# Redesigning a minibinder against anthranilate synthase component II

The starting design is a 67-residue minibinder that lays a strand against a strand of its target, anthranilate synthase component II from Bacteroidota, with its helices extending the interface.

Target sequence: MLSPGPGVPSEAGILQEIVRKYGAEKDIFGVCLGHQGIGEVYGASLINLDQVYHGLSVKTRICLSDYIFDGLPQEFMCGRYHSWAVDPNSNLDQIEVTAADEKGNIMALRHKKYKVRGVQFHPESVLTENGKVIMKNWLNG

Starting binder: MSEREEKLKKLLKKFFEEVLGSEAEVEVPEYGDGVFFIFIFPDGSIIAIYIADDEEIEKELEYFEEN

A model of the two together, with the target as the first chain:
Amino acid sequence: MLSPGPGVPSEAGILQEIVRKYGAEKDIFGVCLGHQGIGEVYGASLINLDQVYHGLSVKTRICLSDYIFDGLPQEFMCGRYHSWAVDPNSNLDQIEVTAADEKGNIMALRHKKYKVRGVQFHPESVLTENGKVIMKNWLNG
Amino acid sequence: MSEREEKLKKLLKKFFEEVLGSEAEVEVPEYGDGVFFIFIFPDGSIIAIYIADDEEIEKELEYFEEN
């Protein structure tokens, strides 16, 4: 039995405080649980996956154009390390899903209005194709 | 903060500073069993990374050590 108890990222006080306080004013990029926290601040829920990703390289597909993906192929391999993800069936009214894996798990999202976005995968990992390009694109946008 | 967490902080800081071309302040608020890295850049941009436990810290370190 998987427990949604106190260890769930949704109880992260300081991440959510930062996003709520600065999201309308600052350029924010969330990675992994930071991405999940952004989803929660803007109304989404998290779902516990039936598969735990332990440093796996997994295919991710860009499903909505975003400048952070400029110059990347539509599909690329990503390093992943999580057992929770943003629930695609929850309230996504304020955010857009920009990438997903082959199972439909959300791999990237952004706020519809603010410069707040994130990725579930790890751009710093050698398992993530073009992770540096993503970060450089973010800087230049 | 443990020795592994300090090593990871330095590696992540180096990675993002090199990619973004500027120095960041790093805050590491305490947060449950995991570690939370907040990189604050001079233009006000923020990168937030949360790593849930020691096993994930080890895997993040492996990302840097395998290449």

In binder strand 3, Ile46 and Ala48 form backbone hydrogen bonds with target Asp27, Phe29 and Val31. Strand 2 rests against target Ile14, Leu15 and Ile18. Helix 1 runs from target Glu124 to the target helix carrying Met135, while helix 2 covers target Tyr81 and His122.

Nothing here is assayed: all structures and effects on binding are computed predictions. Each variant makes replacements in the incumbent, the best binder so far.

## Phe15Arg/Ala52Pro

Problem: What happens with arginine in helix 1 and proline in the loop after strand 3?

Solution: The variant comes out behind in the prediction and is dropped. Phe15 originally lies against target Pro123, Glu124 and Lys132, while Ala52 only grazes target Leu33. The variant cannot be placed reliably. Lost aromatic packing is a plausible cause, though proline may contribute.

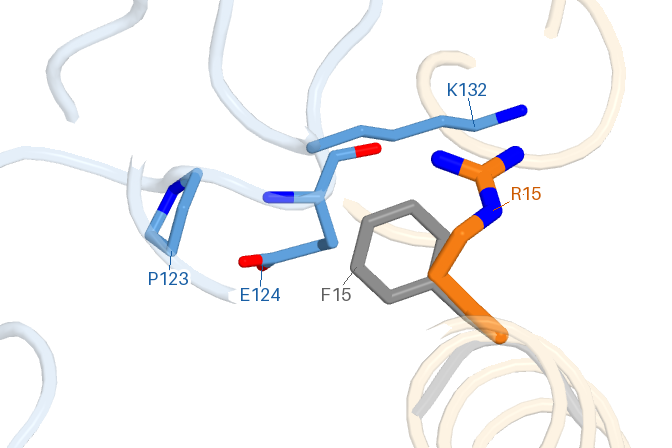
Phe15Arg, laid onto the earlier design's pose, with the old side chain gray, the new one orange, and target Pro123, Glu124 and Lys132 blue. Here and below, any dashes link polar atoms that lie close in one sampled model; only those that persist from model to model count as bonds in the text.

## Phe16Tyr

Problem: Does adding a hydroxyl to this helix 1 ring matter?

Solution: Predicted affinity is about the same, so the incumbent stays. Tyrosine keeps phenylalanine's contact with target Met135 and also touches and hydrogen-bonds to target Glu124. That bond may only repay the cost of taking polar groups out of water.

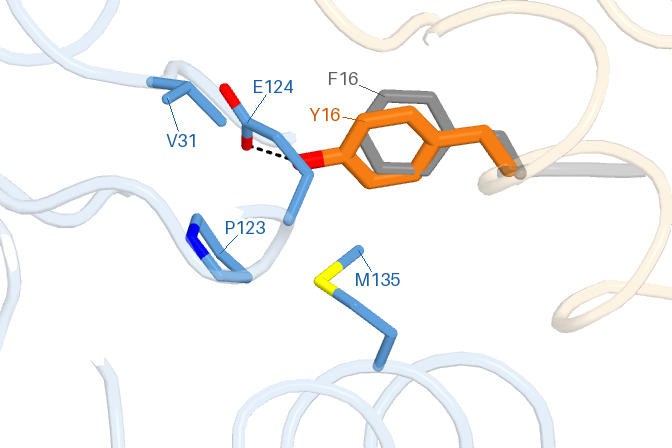
Phe16Tyr beside target Glu124 and Met135.

## Tyr31Leu

Problem: How does leucine compare with tyrosine at this loop position?

Solution: It is predicted to weaken binding and is not kept. Tyr31 touches target Glu11 and Ala12 and hydrogen-bonds to the latter's backbone. A leucine side chain cannot make that bond, which may be why the variant has no dependable modelled position.

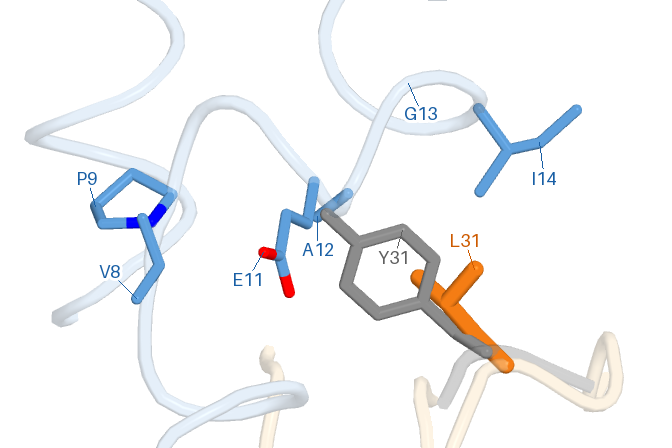
Tyr31Leu near target Glu11, Ala12, Gly13 and Ile14.

## Ala48Pro/Glu56Met

Problem: What follows from proline in strand 3 and methionine in helix 2?

Solution: A predicted loss, leaving the incumbent in place. Ala48 originally pairs with the backbone of target Phe29 and Val31, and Glu56 touches target Tyr81; the variant's placement is uncertain. Proline lacks the amide hydrogen used in strand pairing, making it the likelier cause, although it is not tested alone.

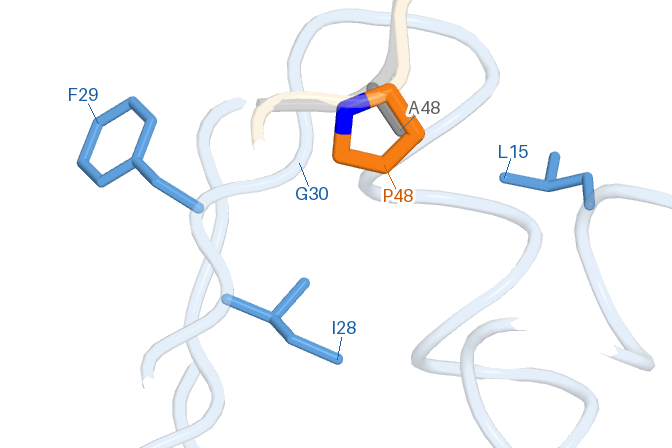
Ala48Pro beside target Leu15, Ile28, Phe29 and Gly30.

## Ile46Val/Ala48Val

Problem: How does strand 3 respond to valine at both positions?

Solution: Predicted affinity is lower, and neither replacement is kept. Both original residues pair with the target strand, and Ile46 also touches target Tyr22. Valine generally suits strands, so lost reach at 46 or added bulk at 48 may be responsible, but no trustworthy pose is available to decide.

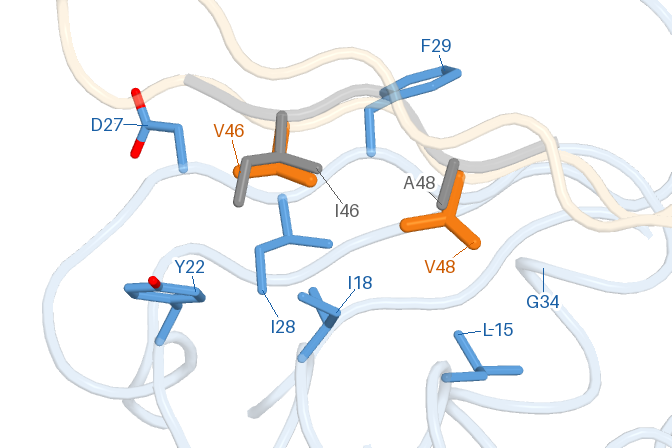
Ile46Val/Ala48Val among target Ile18, Tyr22, Asp27 and Phe29.

## Glu60Met

Problem: What does exchanging this helix 2 acid for methionine do?

Solution: It gives a large predicted gain and becomes the incumbent. Glu60 hydrogen-bonds to target His122 but sits near the equally negative target Glu124. Methionine gives up that bond and nestles against target Tyr81 and His122, probably trading repulsion for nonpolar packing. Nearby, binder Tyr63 and Glu65 gain backbone hydrogen bonds to target Val126 and Glu124, respectively.

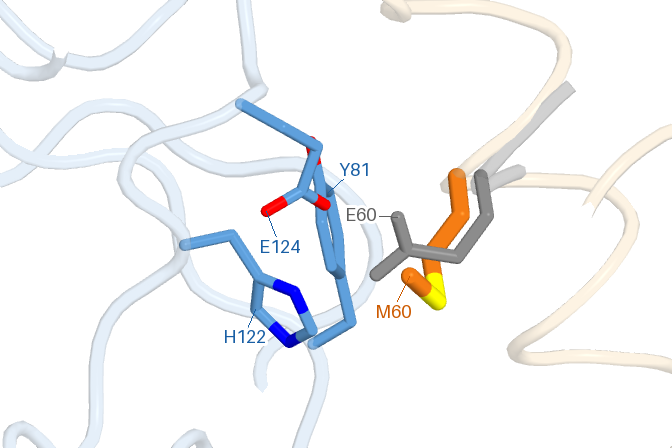
Glu60Met with target Tyr81, His122 and Glu124.

## Phe15Arg/Pro29Val

Problem: How does arginine in helix 1 fare alongside valine in a loop?

Solution: The pair comes out far behind in the prediction and is discarded. In the incumbent, Phe15 covers target Pro123, Glu124 and Lys132, and Pro29 meets target Ile14. The new contacts cannot be determined reliably. Phe15Arg recurs in a losing variant, which casts suspicion on it without clearing Pro29Val.

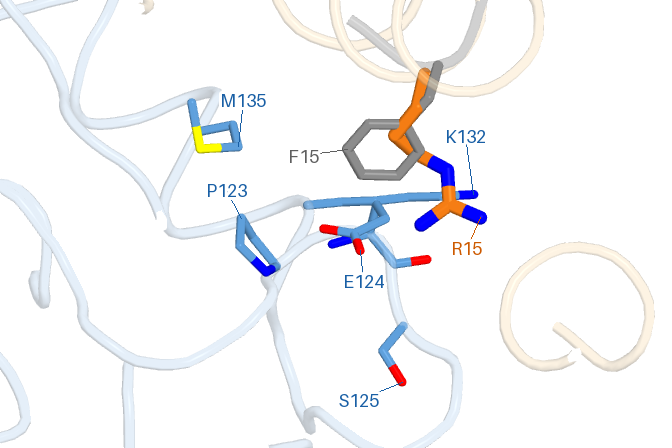
Phe15Arg, laid onto the earlier design's pose, near target Pro123, Glu124 and Lys132.

## Tyr31Glu/Glu56Met/Lys59Arg

Problem: What results from a loop glutamate combined with methionine and arginine in helix 2?

Solution: Predicted affinity is higher, and all three carry forward. Tyr31 by now only brushes target Gly13 and Ile14, whereas glutamate hydrogen-bonds to their backbone at the start of a helix, a natural site for a carboxylate. Met56 keeps the contact with target Tyr81 and adds target His54 and His82. Arg59, like lysine, touches target His54 and Tyr81. The credit cannot be divided among the replacements.

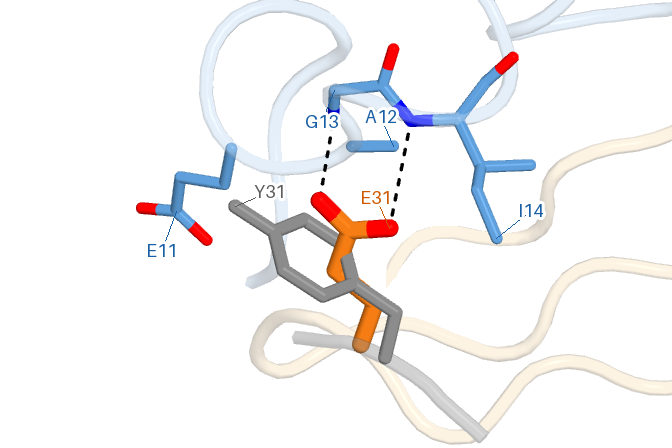
Tyr31Glu beside target Ala12, Gly13 and Ile14.

## Phe16Tyr/Ile49Glu

Problem: What if tyrosine in helix 1 accompanies glutamate in strand 3?

Solution: The combination is predicted to strengthen binding and takes over as incumbent. Tyr16 touches target Met135 as phenylalanine does. Glu49 retains isoleucine's contact with target Val31 and adds a hydrogen bond to target His122, despite the nearby negative charge of target Glu124. Since Phe16Tyr alone is neutral in the starting design, Glu49 is the likelier contributor.

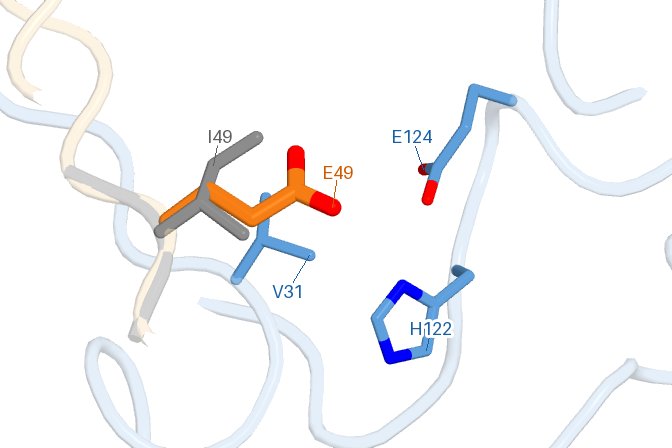
Ile49Glu with target Val31, His122 and Glu124.

## Lys9Ala

Problem: Does trimming this helix 1 lysine change anything?

Solution: It is predicted to impair binding, so lysine stays. Neither residue makes lasting contact with the target, and the contacts do not explain the result.

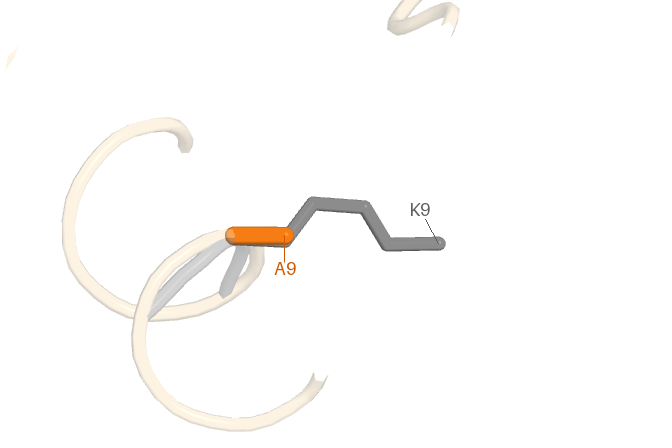
Lys9Ala, with no target residue close enough to draw.

## Ile57Val/Tyr63Glu

Problem: How do valine and glutamate fare in helix 2?

Solution: They come out ahead in the prediction, and both are kept. Position 57 has no steady target contact before or after. Tyr63 hydrogen-bonds to the backbone of target Gly55 and touches target Tyr81, Val126 and Leu127. Glu63 instead hydrogen-bonds to target Tyr81, Ser125 and the Val126 backbone. These hydroxyl and backbone donors plausibly suit a carboxylate, though Val57 may also contribute.

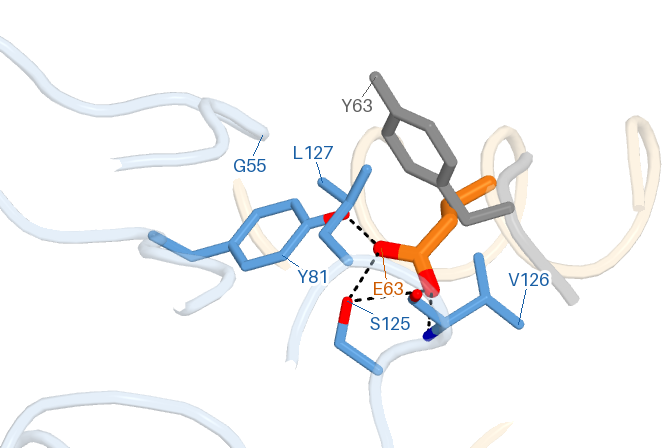
Tyr63Glu among target Gly55, Tyr81, Ser125 and Val126.

## Ile51Met

Problem: What does methionine do at this strand 3 position?

Solution: Predicted affinity is much lower, and isoleucine remains. Ile51 only skims target Leu33 and His122, while methionine presses against that histidine. Meanwhile, binder Met56 loses target His54, and Glu63 loses its bond to the target Val126 backbone. The longer side chain may unsettle helix 2.

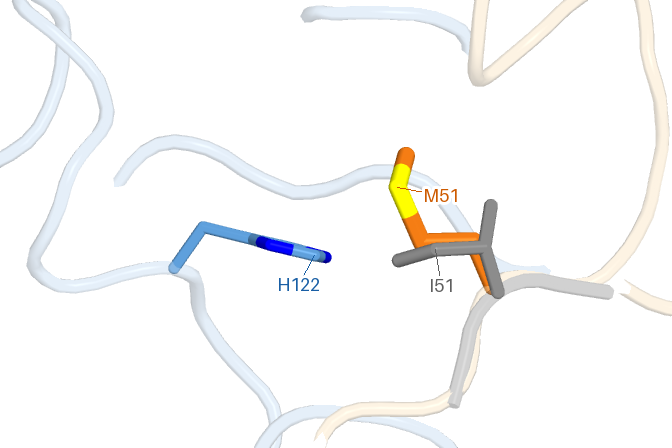
Ile51Met beside target His122.

## Asp33Glu/Glu49Ile

Problem: What comes of lengthening a loop acid and restoring isoleucine in strand 3?

Solution: A large predicted loss, so the incumbent holds. Glu33 reaches target Pro6, where aspartate has no steady contact. Ile49 still touches target Val31 but cannot hydrogen-bond to target His122. Binder Ile47 also loses target Met135, and Glu63 its bond to target Val126. Tyr16 gains a bond to target Glu124, apparently without compensating.

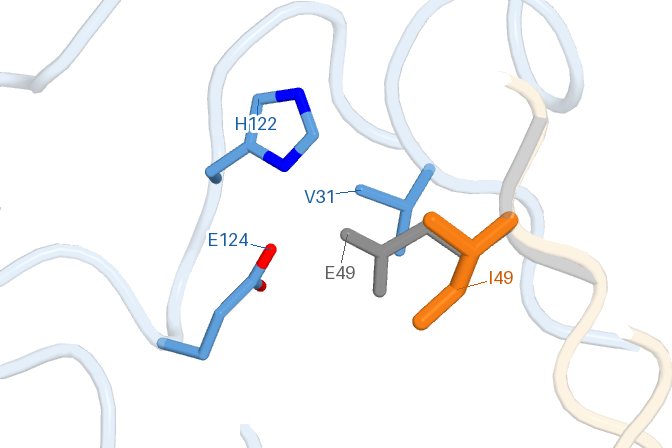
Glu49Ile with target Val31, His122 and Glu124.

## Asp33Glu/Ser45Ala

Problem: What if the same loop replacement comes with alanine in strand 3?

Solution: The prediction is about level, and the incumbent is retained. Glu33 again reaches target Pro6, and alanine touches target Trp138 just as serine does. Asp33Glu thus appears tolerated, pointing to Glu49Ile as the cause of the preceding loss.

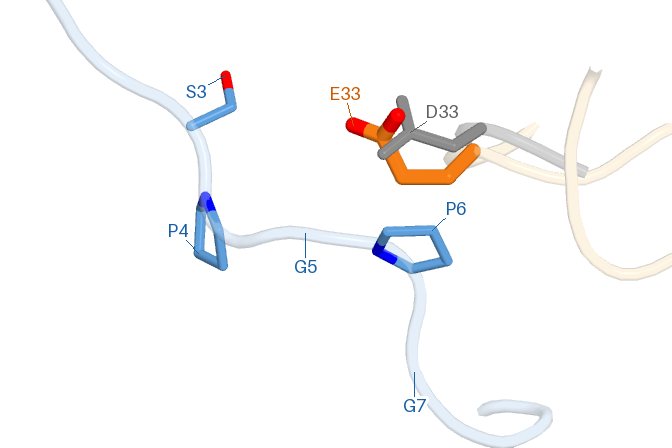
Asp33Glu near target Gly5, Pro6 and Gly7.

## Leu20Ala

Problem: How does a smaller side chain fare at this helix 1 position?

Solution: The replacement is predicted to weaken binding and is set aside. Leucine spans target Met135 and Leu139, whereas alanine reaches only the latter. New contacts appear, including a salt bridge from binder Glu18 to target Lys132, but seem not to repay the lost hydrophobic cover.

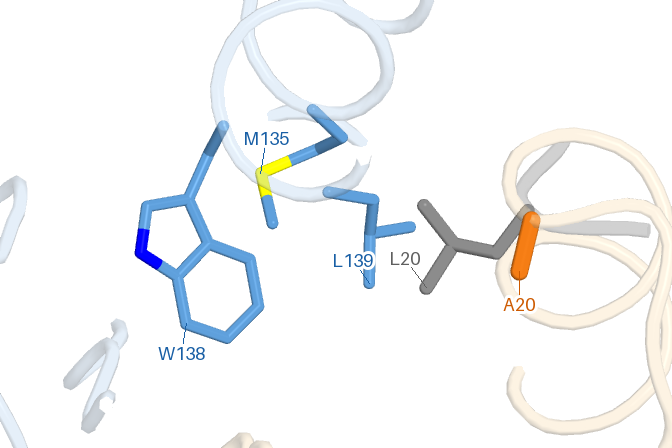
Leu20Ala beside target Met135, Trp138 and Leu139.

## Ile47Leu/Glu49Ile

Problem: What do leucine and isoleucine do together in strand 3?

Solution: They come out behind in the prediction and are not adopted. Leu47 keeps the contacts with target Met135 and Trp138 and adds target Phe29. Ile49 again forfeits the bond to target His122, and Glu63 again loses its bond to target Val126. The repetition suggests that Glu49 supports this polar region.

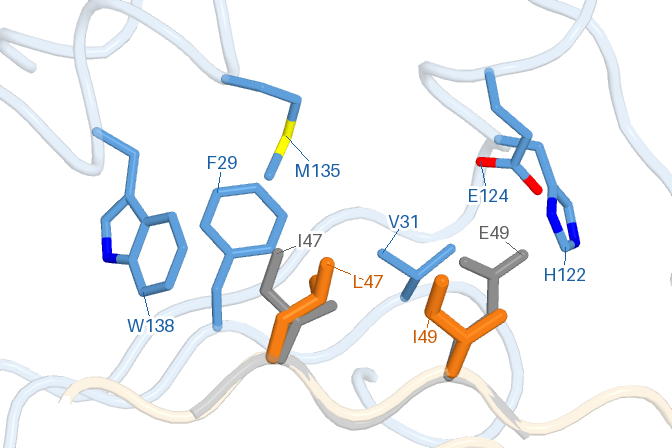
Ile47Leu/Glu49Ile among target Phe29, Val31, His122, Met135 and Trp138.

## Met60Phe

Problem: How does an aromatic ring compare with methionine here in helix 2?

Solution: It is predicted to impair binding greatly, so methionine stays. Phenylalanine still touches target Tyr81 and His122 and adds target Glu124. However, binder Met56, Arg59 and Glu63 lose packing against target His54, Tyr81 and Ser125, respectively. The rigid ring probably displaces neighbours that flexible methionine accommodates.

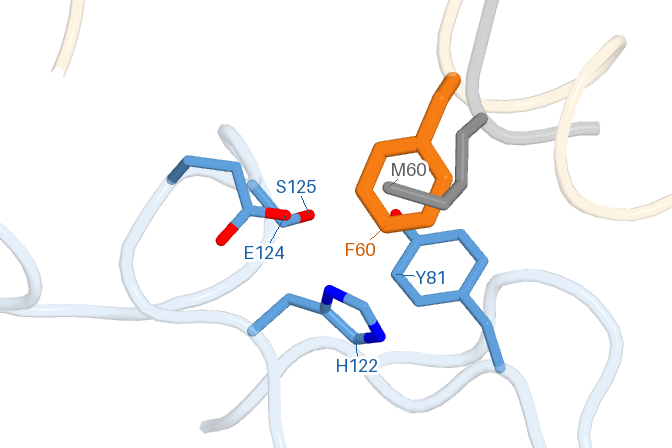
Met60Phe with target Tyr81, His122, Glu124 and Ser125.

## Glu31Asp/Ala48Tyr/Phe64Met

Problem: What follows from aspartate in the loop, tyrosine in strand 3 and methionine in helix 2?

Solution: Predicted affinity is far lower, and none is kept. Asp31 loses glutamate's bonds to the backbone of target Gly13 and Ile14, perhaps through shorter reach. Tyr48 preserves strand pairing and adds contacts with target Leu15, Ile18, Val19 and Ile28, but binder Ile38 loses target Ile18, suggesting crowding. Position 64 hardly meets target Glu124 either way. No single cause is isolated.

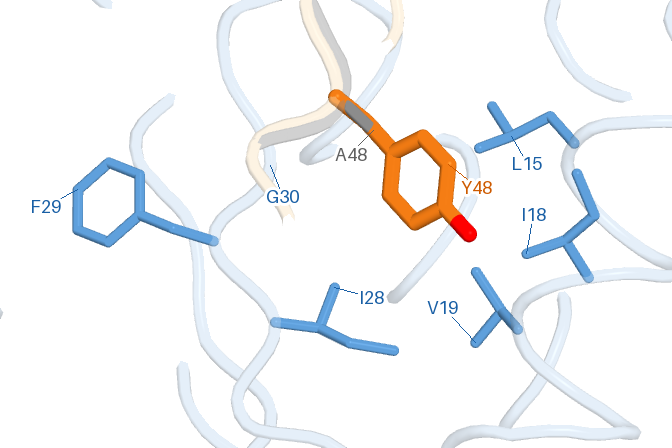
Ala48Tyr among target Leu15, Ile18, Val19 and Ile28.

## Phe15Arg/Phe36Ser

Problem: What happens with arginine in helix 1 and serine in strand 2?

Solution: The predicted loss is large, and the incumbent stands. Arg15 hydrogen-bonds to the backbone of target Glu124 but loses phenylalanine's contacts with target Pro123 and Lys132. Phe36 covers target Ile14, Leu15 and Ile18, whereas serine scarcely reaches target Ala12 and Leu15. Lost packing at either site could account for the result.

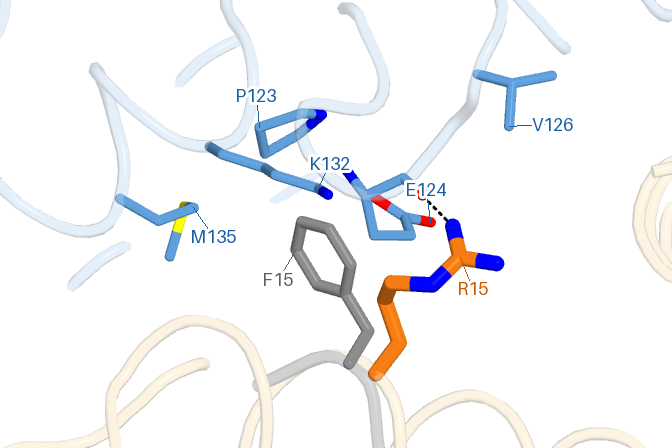
Phe15Arg near target Pro123, Glu124 and Lys132.

## The resulting design and what the target favors

The best design overall is the Ile57Val/Tyr63Glu variant, which comes out far ahead of the start in the prediction and has a confidently modelled interface. In full, it carries Phe16Tyr/Tyr31Glu/Ile49Glu/Glu56Met/Ile57Val/Lys59Arg/Glu60Met/Tyr63Glu.

Final binder: MSEREEKLKKLLKKFYEEVLGSEAEVEVPEEGDGVFFIFIFPDGSIIAEYIADDEMVERMLEEFEEN

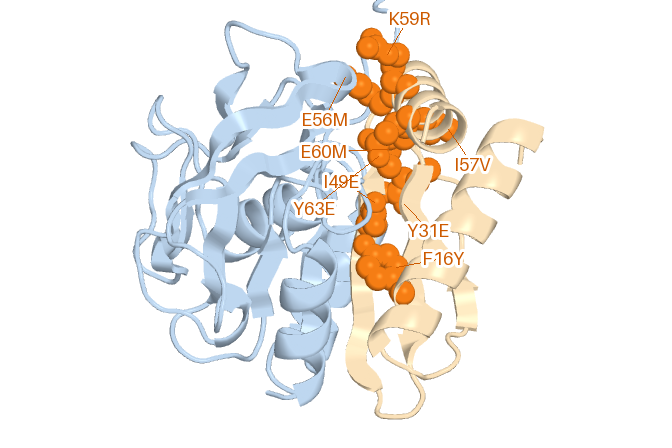
The whole final complex, with the target pale blue, the binder pale orange and side chains that differ from the start as orange spheres.

The predictions favor a paired strand flanked by hydrophobic packing. Binder positions 46, 48 and 50 bond to the target backbone from Asp27 to Leu33, with small alanine preferred at 48. Around them, the favored design keeps aromatic rings at 15 and 36, and Leu20 and Ile47 against target Met135. Either phenylalanine or tyrosine serves at 16.

Against target Tyr81 and His122, the clearest preference is for flexible, uncharged methionine at binder position 60, with Met56 and Arg59 extending the contact to target His54. Glutamate appears favored where it reaches hydrogen-bond donors: at 31 for the target Gly13 and Ile14 backbone, at 49 for target His122, and at 63 for target Tyr81, Ser125 and Val126. Each of these glutamates, however, arrives alongside other replacements.

Single replacements argue against an acid or a ring at 60, methionine at 51, leucine at 31, and alanine at 9 or 20. Combined replacements cast doubt on arginine at 15, aspartate at 31, serine at 36, and proline or larger side chains at 48. Throughout, the predictions tend to disfavor a bulkier side chain that gains contacts at its neighbours' expense.